Side-chain replacements in a nanobody directed at ribosomal protein bL21

The target is large ribosomal subunit protein bL21 from Candidatus Woykebacteria.

Target sequence: MKYAVIRTGGKQYKVMEGQTLVIEKVDVEKEKPIEFDQVLLLVEDDKAKIGQPILEAKVKAKVIDHIKGEKIDVFKYKAKTGYHRKIGHRQNLTKVQIEKIG

Starting nanobody, numbered sequentially along the chain: QVQLVESGGGLVQAGGSLRLSCTASGYTLSDALVAWYRQAPGKERELVAAITSSGRTIYADSVKGRFTISRDNTKNTVSLQMDSLKPEDTAVYYCNALDDDAEYDGSLEFWGQGTQVTVSS

Here is the predicted structure of the unmutated complex.
């Protein structure tokens, strides 16, 4: 299993090839490629690499859409936790699909 | 609500040891990638050590051989044993947990408040 930890928009994300995720807004048009250069950690089946401070590996993705966060306060539970998440007031967000790690 | 609480920081002479602990409440760490970051005054926060859910450990070159990260899922705790401490290790140390968020198409990320480690020469 291969995944990376990237930093973008002041946040860290655990990402895998083929994954769709929502991140802080990036200024890239819908349907266009984007590259994440701040790769902090790369984990592969039999090895792992840590950035010092960042790795030279890059994460390539495609912008799927730009969306706004929900207006309402929503509590969400993850099955194994008591986690509650309050979604902020109309954040500008970007949905991306991870195409290639490394 | 989810909290990560770091403990074990303090003042120590060079060559000494400290053991940091990160305990989660409201969240089970067993499936998370847990990492220790540190931030010295005037510097960016840097990743120091990480432990995967399967137990694989990763260390920055500057701490390899001196620091040991470990996981105790029965206590919902991740620890960083820091040996042979140097003044350059002086920083605020932060615990970070990353997990998948299947309901949000993304990652769950949690930070602790930080614990100060000061290594005197």
């Amino acid at each position: 299993m291969k995944y990376a930890v990237i930093r973008t928009g002041g946040k860290q994300y655990k990402v895998m090839e083929g994954q769709t995720l929502v991140i802080e807004k990036v200024d890239v048009e819908k349907e266009k490629p984007i590259e994440f250069d701040q790769v902090l950690l790369l984990v592969e089946d039999d090895k792992a690499k840590i950035g010092q401070p960042i790795l030279e590996a890059k994460v390539k993705a495609k912008v799927i859409d730009h969306i706004k966060g929900e207006k309402i306060d929503v509590f969400k539970y993850k099955a194994k936790t008591g986690y509650h998440r309050k979604i902020g007031h109309r954040q500008n967000l970007t949905k991306v699909q991870i195409e290639k790690i490394g | 609500q989810v909290q990560l609480v770091e403990s074990g920081g303090g003042l120590v002479q060079a060559g000494g040891s400290l053991r940091l602990s990160c305990t989660a409440s409201g969240y089970t760490l067993s499936d998370a990638l847990v990492a220790w970051y540190r931030q010295a005054p005037g510097k960016e926060r840097e990743l120091v050590a990480a432990i995967t859910s399967s137990g694989r450990t990763i260390y920055a070159d500057s701490v390899k051989g001196r620091f040991t990260i470990s996981r105790d899922n029965t206590k919902n705790t991740v620890s960083l044993q820091m040996d042979s401490l140097k003044p350059e290790d002086t920083a605020v140390y932060y615990c970070n947990a990353l997990d998948d968020d299947a309901e949000y198409d993304g990652s769950l990320e949690f930070w602790g408040q930080g614990t100060q480690v000061t290594v005197s020469s």

Every structure and binding outcome described here is computed rather than measured.

1. D101G and L108D alter the nanobody's CDR3, where Asp101 has no steady contact and Leu108 rests against target Tyr83. The variant, modelled in complex with the target, is seemingly a weaker binder. It has no reliable docking position, and the starting design remains the running best. Aspartate is probably a poor partner for an aromatic ring, though glycine may also loosen the loop.

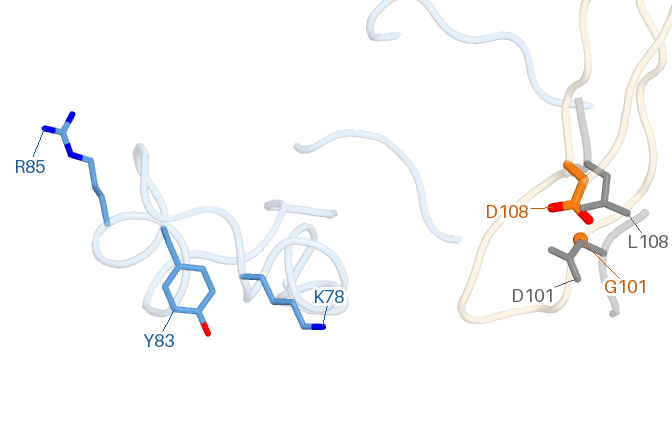
L108D and D101G near target Lys78, Tyr83 and Arg85, with old side chains gray, new ones orange and target residues blue. Only one of the repeated predictions is pictured each time, with dashes for its possible hydrogen bonds; the text goes by what most predictions agree on, which may be fewer bonds.

2. L33R replaces a CDR1 leucine that packs against target Leu41. Against the target, it makes for a far worse predicted binder, with no dependable placement. A likely reason is that a long, charged side chain is costly to bury against leucine.

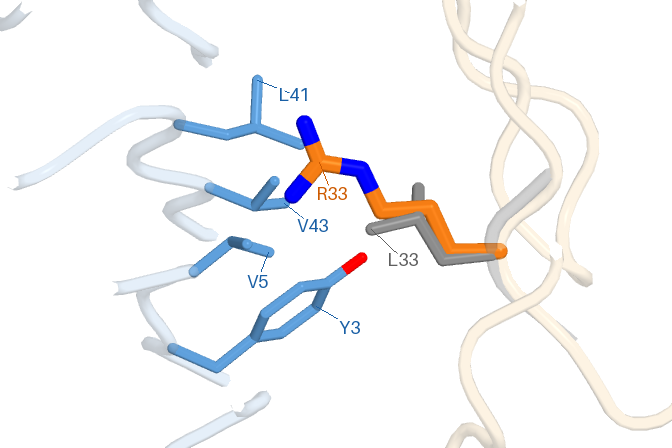
L33R, overlaid on the earlier pose, with target Tyr3, Val5, Leu41 and Val43.

3. S107T and E109I both lie in CDR3. Ser107 contacts target Tyr13 and hydrogen-bonds to the backbone of target Lys14, while Glu109 packs against and hydrogen-bonds to target Gln12. It seems that the pair, placed in the running best, is highly unfavorable to predicted binding. The complex becomes uncertain. Isoleucine cannot form a side-chain hydrogen bond, and threonine's extra methyl may crowd the target strand, so either could be responsible.

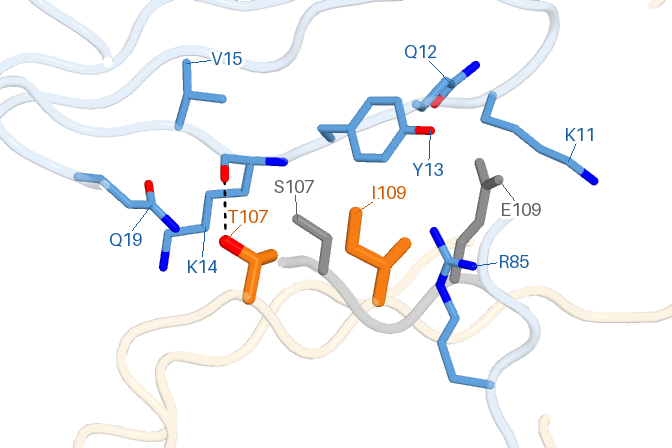
E109I and S107T beside target Gln12, Tyr13 and Lys14.

4. L98W changes a CDR3 leucine lying against target Val5 and Gln12. Under this replacement, the interface is expected to become much weaker. No convincing complex emerges, which suggests that the indole ring is too large for the space leucine occupies.

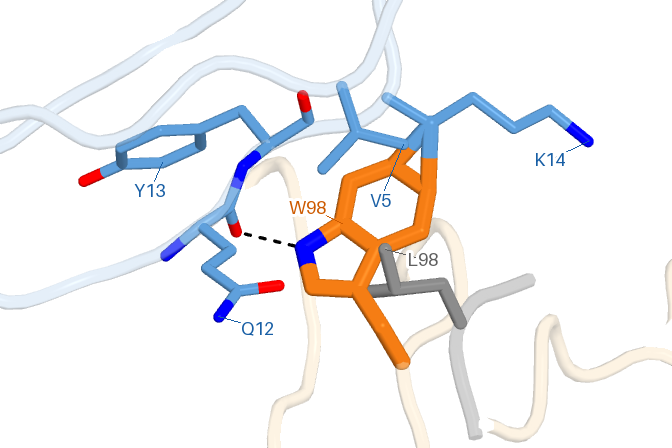
L98W with target Val5, Gln12, Tyr13 and Lys14.

5. T57P changes a CDR2 threonine with no steady contact, and Y104R changes a CDR3 tyrosine that only grazes target Val22 and Lys76. The modelled variant is seemingly a stronger binder and becomes the running best. Pro57 stays out of steady contact, and Arg104 lies near the like charge of target Arg85, so neither offers an obvious explanation. Elsewhere, nanobody Tyr37 now packs against target Leu40, and nanobody Asp105 against target Thr20. Proline may stiffen CDR2, but the two effects cannot be separated.

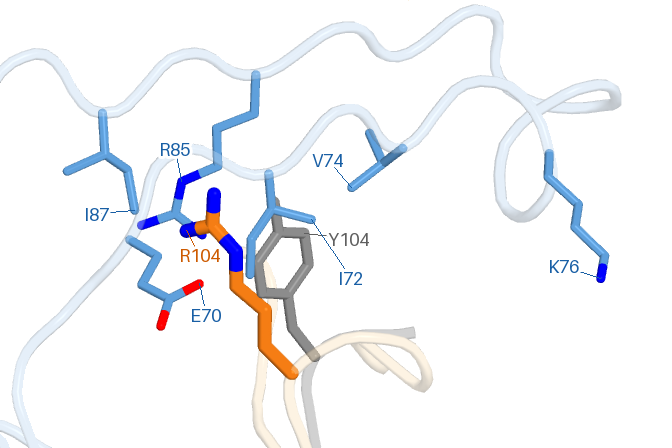
Y104R among target Glu70, Lys76 and Arg85.

6. D105S and E109R remove two acids from CDR3. Asp105 touches target Thr20, pairs backbone to backbone with target Val22 and forms a salt bridge with target Lys95; Glu109 hydrogen-bonds to both the backbone and side chain of target Gln12. The replacements make for a far worse predicted binder, with no settled pose. Serine cannot keep the salt bridge, and arginine cannot accept hydrogen bonds as a carboxylate does. Either loss may matter.

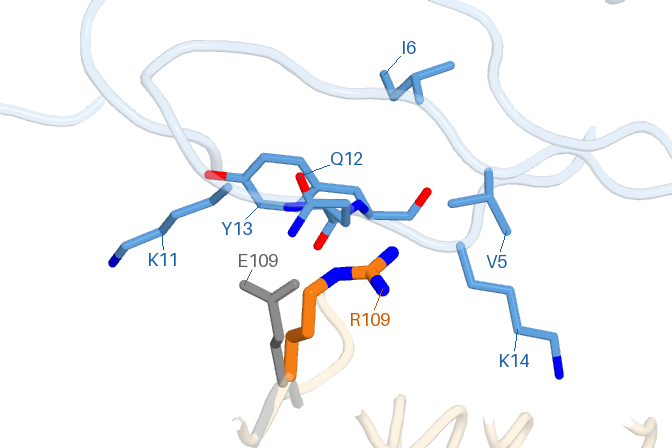
E109R, overlaid on the earlier pose, near target Lys11, Gln12 and Tyr13.

7. R56G changes a CDR2 arginine that hydrogen-bonds to the backbone of target Asp45 and Asp46 and packs against target Asp46 and Lys47. It comes with E109Y, at the glutamate holding target Gln12. In the predictions, the pair seems highly unfavorable to binding, and the nanobody's placement is unresolved. Glycine leaves no side chain to cover the target loop, while tyrosine may be too bulky to reproduce glutamate's bonds.

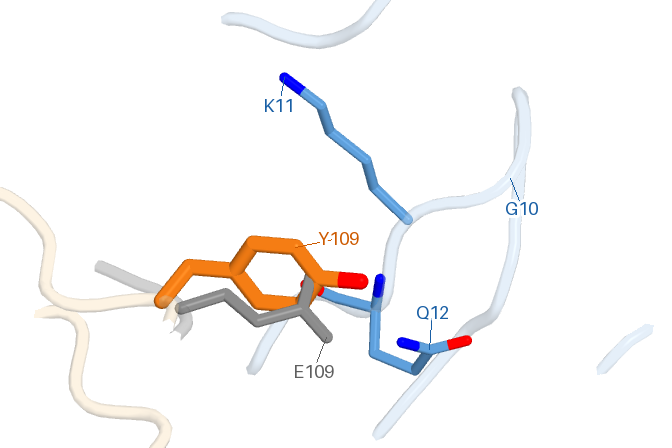
E109Y, overlaid on the earlier pose, beside target Gly10, Lys11 and Gln12.

8. L98V shortens the leucine on target Val5 and Gln12, and G106N adds a side chain where CDR3 skims target Gln19 through Val22. Under these replacements, the interface is expected to weaken greatly. The variant docks in no trustworthy way. Valine may underfill leucine's site, or asparagine may obstruct the loop's close approach.

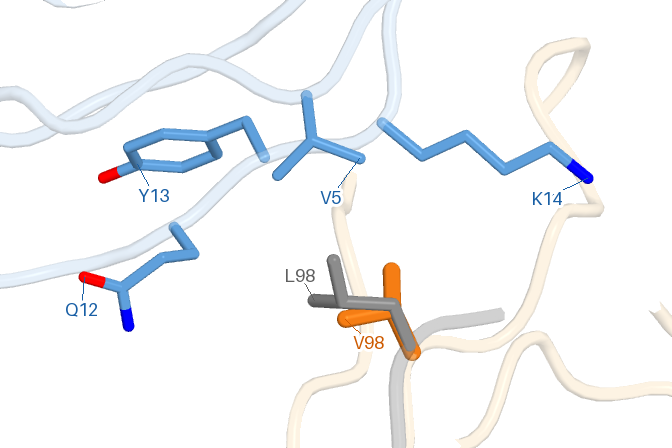
L98V, overlaid on the earlier pose, with target Val5, Gln12, Tyr13 and Lys14.

9. S107L replaces the serine engaging target Tyr13 and Lys14, while F110A trims a CDR3 phenylalanine that has no steady contact in the running best. The modelled variant is seemingly a much weaker binder and lacks a well-defined pose. Leucine is larger than serine and has no hydroxyl to offer the target backbone. Phe110 might also support the loop from within the nanobody.

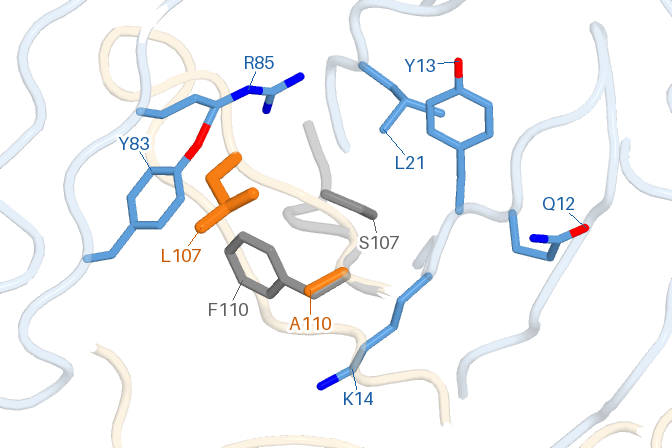
S107L and F110A, overlaid on the earlier pose, with target Tyr13, Lys14 and Tyr83.

10. D100S changes a CDR3 aspartate that formed a salt bridge with target Lys14 in the starting design but now only brushes it. The replacement makes for a better predicted binder and is carried forward. Ser100 also has little contact with that lysine. However, nanobody Leu98 gains packing against target Tyr13, and nanobody Arg56 gains hydrogen bonds to the backbone of target Glu44 and Lys47. The benefit therefore appears indirect: shedding a poorly paired charge may let the loop settle.

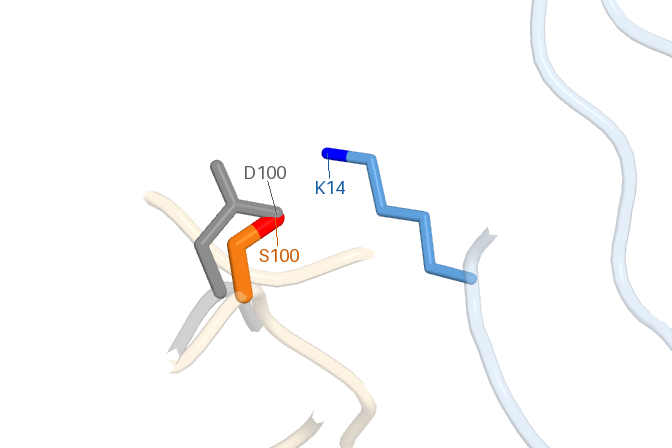
D100S beside target Lys14.

11. S100D restores the aspartate near target Lys14, and G106D replaces the glycine that lightly touches target Leu21 and Val22. Placed in the running best, the pair seems highly unfavorable to modelled binding. Asp100 only grazes target Lys14 and Gln19, Asp106 only grazes target Val22, and nanobody Leu98 loses target Tyr13. Both new charges probably give up water without finding a good partner.

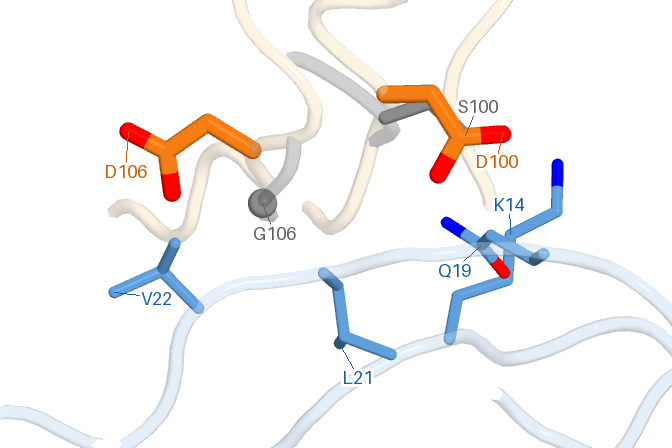
G106D and S100D with target Lys14, Gln19, Leu21 and Val22.

12. L98I changes the leucine that now packs against target Val5, Tyr13 and Lys14. Under this replacement, the interface is predicted to become much weaker, and the binding arrangement is uncertain. Isoleucine matches leucine in size and hydrophobicity but branches nearer the backbone, so the site appears to select for shape.

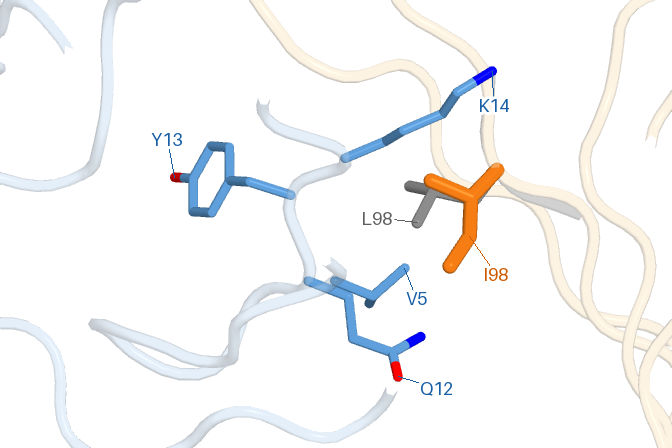
L98I with target Val5, Gln12, Tyr13 and Lys14.

13. L98F and G106Y put aromatic rings at the leucine on target Val5, Tyr13 and Lys14 and at the glycine near target Leu21 and Val22. The modelled variant is seemingly a much weaker binder, with no credible docking position. Crowding at either site is plausible, and at position 98 it would agree with the tryptophan result.

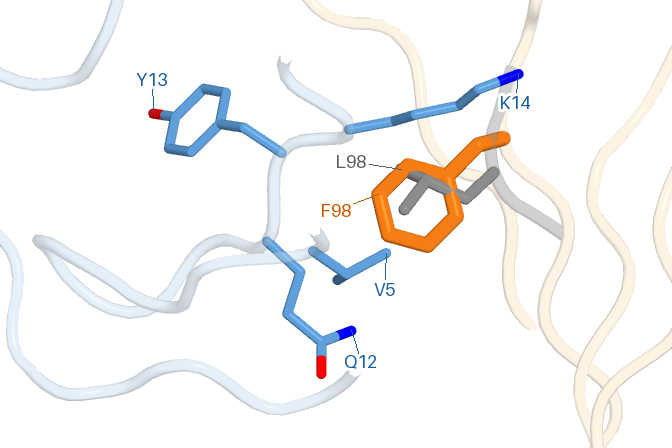
L98F with target Val5, Gln12, Tyr13 and Lys14.

14. L98I and S100D together change the leucine on target Val5, Tyr13 and Lys14 and the serine just touching that lysine. They make for a far worse predicted binder. Ile98 keeps target Val5 and Lys14 but misses Tyr13, and Asp100 adds no firm contact. Nanobody Asn96 gains a hydrogen bond to target Gln12, while framework Asp61 loses one to target Gln52. Both replacements probably contribute, since the single changes at these positions favor leucine and serine.

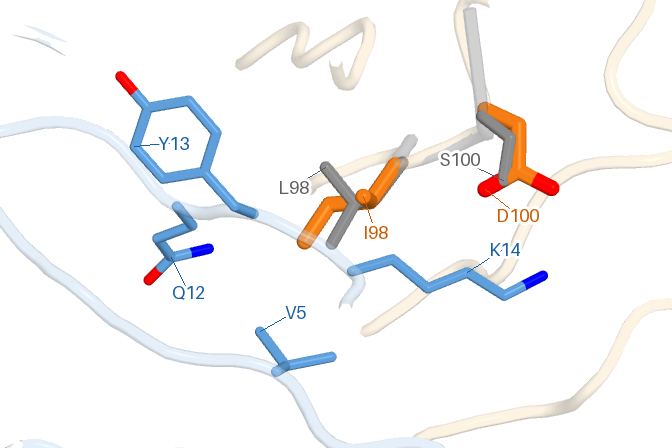
L98I and S100D with target Val5, Gln12, Tyr13 and Lys14.

15. D105M changes the aspartate that touches target Thr20 and pairs with the backbone of target Val22, and E109D shortens the acid bonded to target Gln12. It seems that the pair is favorable to predicted binding, and it enters the running best. Met105 keeps the backbone pairing and packs against the Val22 side chain. Asp109 preserves glutamate's contacts, and nanobody Asn96 adds a hydrogen bond to target Gln12. A flexible, nonpolar side chain plausibly suits valine better than an acid does, although the shorter reach of Asp109 may also help.

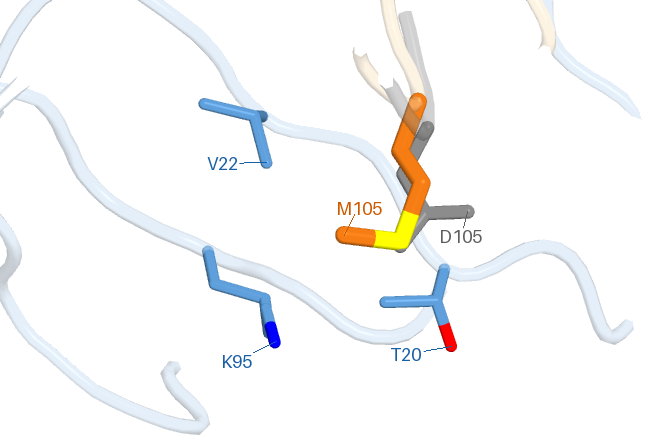
D105M with target Thr20, Val22 and Lys95.

16. M105V replaces the methionine that packs against target Val22 and pairs with its backbone. Under this replacement, the interface is expected to become much weaker. Val105 keeps the packing but loses the backbone hydrogen bond. Nanobody Asp109 also loses its packing and hydrogen bond with the side chain of target Gln12, which nanobody Trp111 now touches. Branching close to the backbone may shift CDR3 enough to disturb both sites.

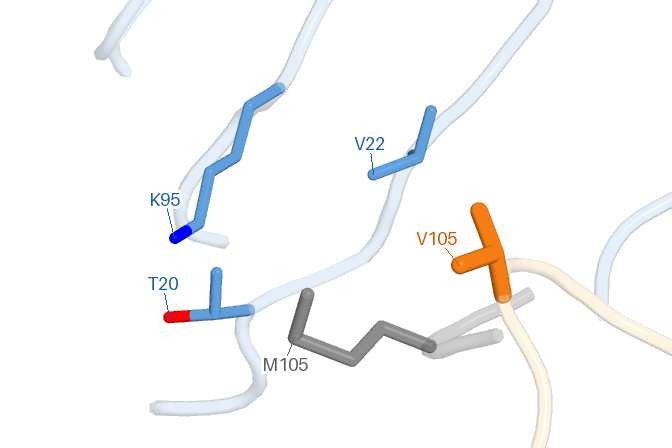
M105V with target Thr20, Val22 and Lys95.

17. R104Y and D109E restore two starting residues. In the running best, Arg104 forms a salt bridge with target Glu70, and Asp109 holds target Gln12. The modelled variant is seemingly a much weaker binder. Tyr104 only brushes target Val22, whereas Glu109 keeps all the Gln12 contacts and nanobody Met105 gains target Thr20 and Lys95. The lost salt bridge is the most visible explanation, but a cost from the longer acid cannot be excluded.

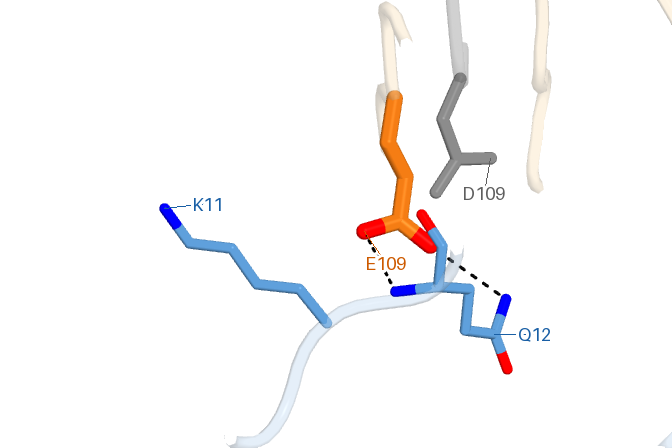
D109E beside target Lys11 and Gln12.

18. L98P changes the leucine now contacting target Val5, Gln12, Tyr13 and Lys14. It makes for a far worse predicted binder, with no reliable pose. Proline lacks leucine's reach and restricts the backbone, so it probably spoils both the packing and the shape of the loop.

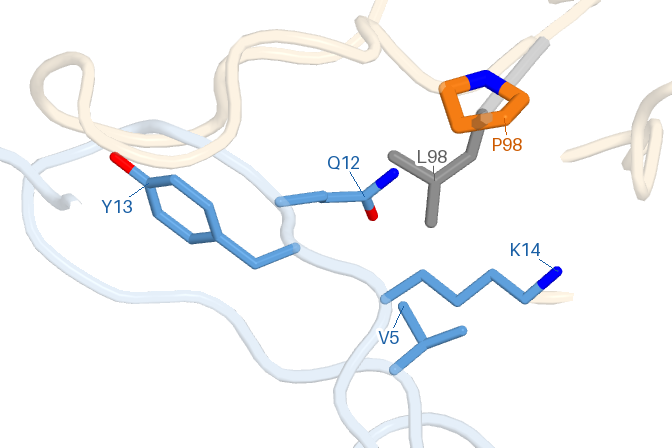
L98P, overlaid on the earlier pose, with target Val5, Gln12, Tyr13 and Lys14.

19. R56L changes the CDR2 arginine that packs against target Asp46 and hydrogen-bonds to the backbone of target Glu44 and Asp45. D99E lengthens a CDR3 acid with no steady contact. The pair seems favorable to predicted binding and is kept. Leu56 gives up the hydrogen bonds but packs against target Asp46 and Lys47, Glu99 still has no steady partner, and nanobody Met105 gains target Thr20 and Lys95. Covering the target loop may matter more than bonding to it, though neither replacement is tested alone.

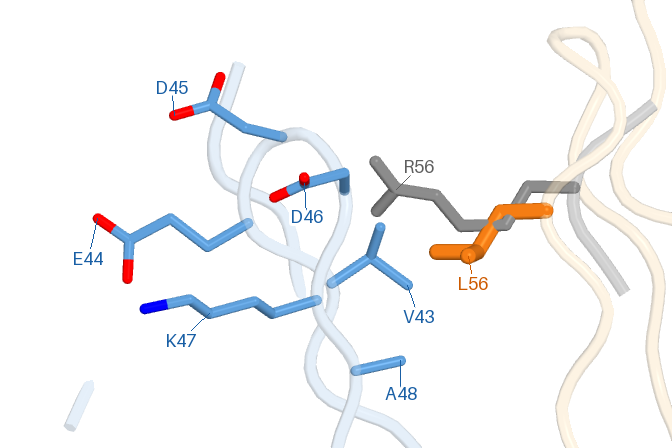
R56L with target Glu44, Asp45, Asp46 and Lys47.

The best design overall carries R56L, T57P, D99E, D100S, Y104R, D105M and E109D. It is predicted to bind far better than the starting nanobody, and its interface is modelled with confidence.

Final sequence: QVQLVESGGGLVQAGGSLRLSCTASGYTLSDALVAWYRQAPGKERELVAAITSSGLPIYADSVKGRFTISRDNTKNTVSLQMDSLKPEDTAVYYCNALESDAERMGSLDFWGQGTQVTVSS

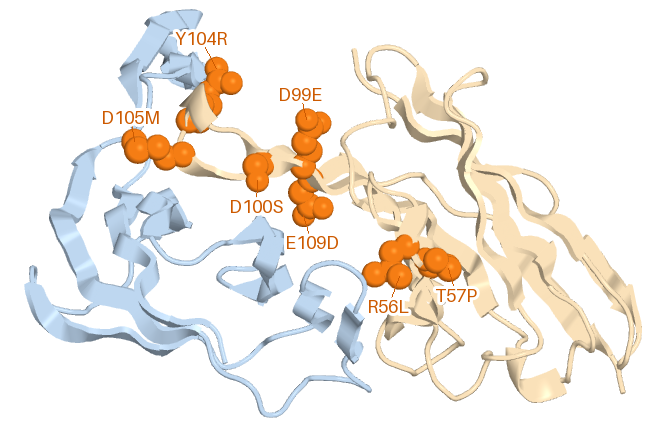
The final complex, with the target pale blue, the nanobody pale orange and the side chains that differ from the start as orange spheres.

The predictions favor a binder that fits closely along the target strand from Gln12 to Lys14. Nanobody position 98, which also covers target Val5, prefers leucine to every alternative tried. Small, polar Ser107 bonds to the backbone of target Lys14, and an acid at position 109 holds target Gln12 with help from nanobody Tyr37 and Asn96. Nearby, methionine at 105 combines packing with backbone pairing at target Val22, and arginine at 104 reaches target Glu70.

A second, largely nonpolar patch places nanobody Leu33, Leu47, Thr52 and Ile58 against target Leu41, Val43, Ala48 and Ile50. Nanobody Leu56 covers target Asp46 and Lys47 at its edge, and nanobody Asp61 bonds to target Gln52. Of these nanobody positions, only 33 and 56 are varied.

Single replacements argue against arginine at 33, aspartate at 100, valine at 105, and tryptophan, isoleucine or proline at 98. On the less certain evidence of paired replacements, the predictions also favor keeping Gly106 and Ser107 small, an acid at 109 and a side chain at 56.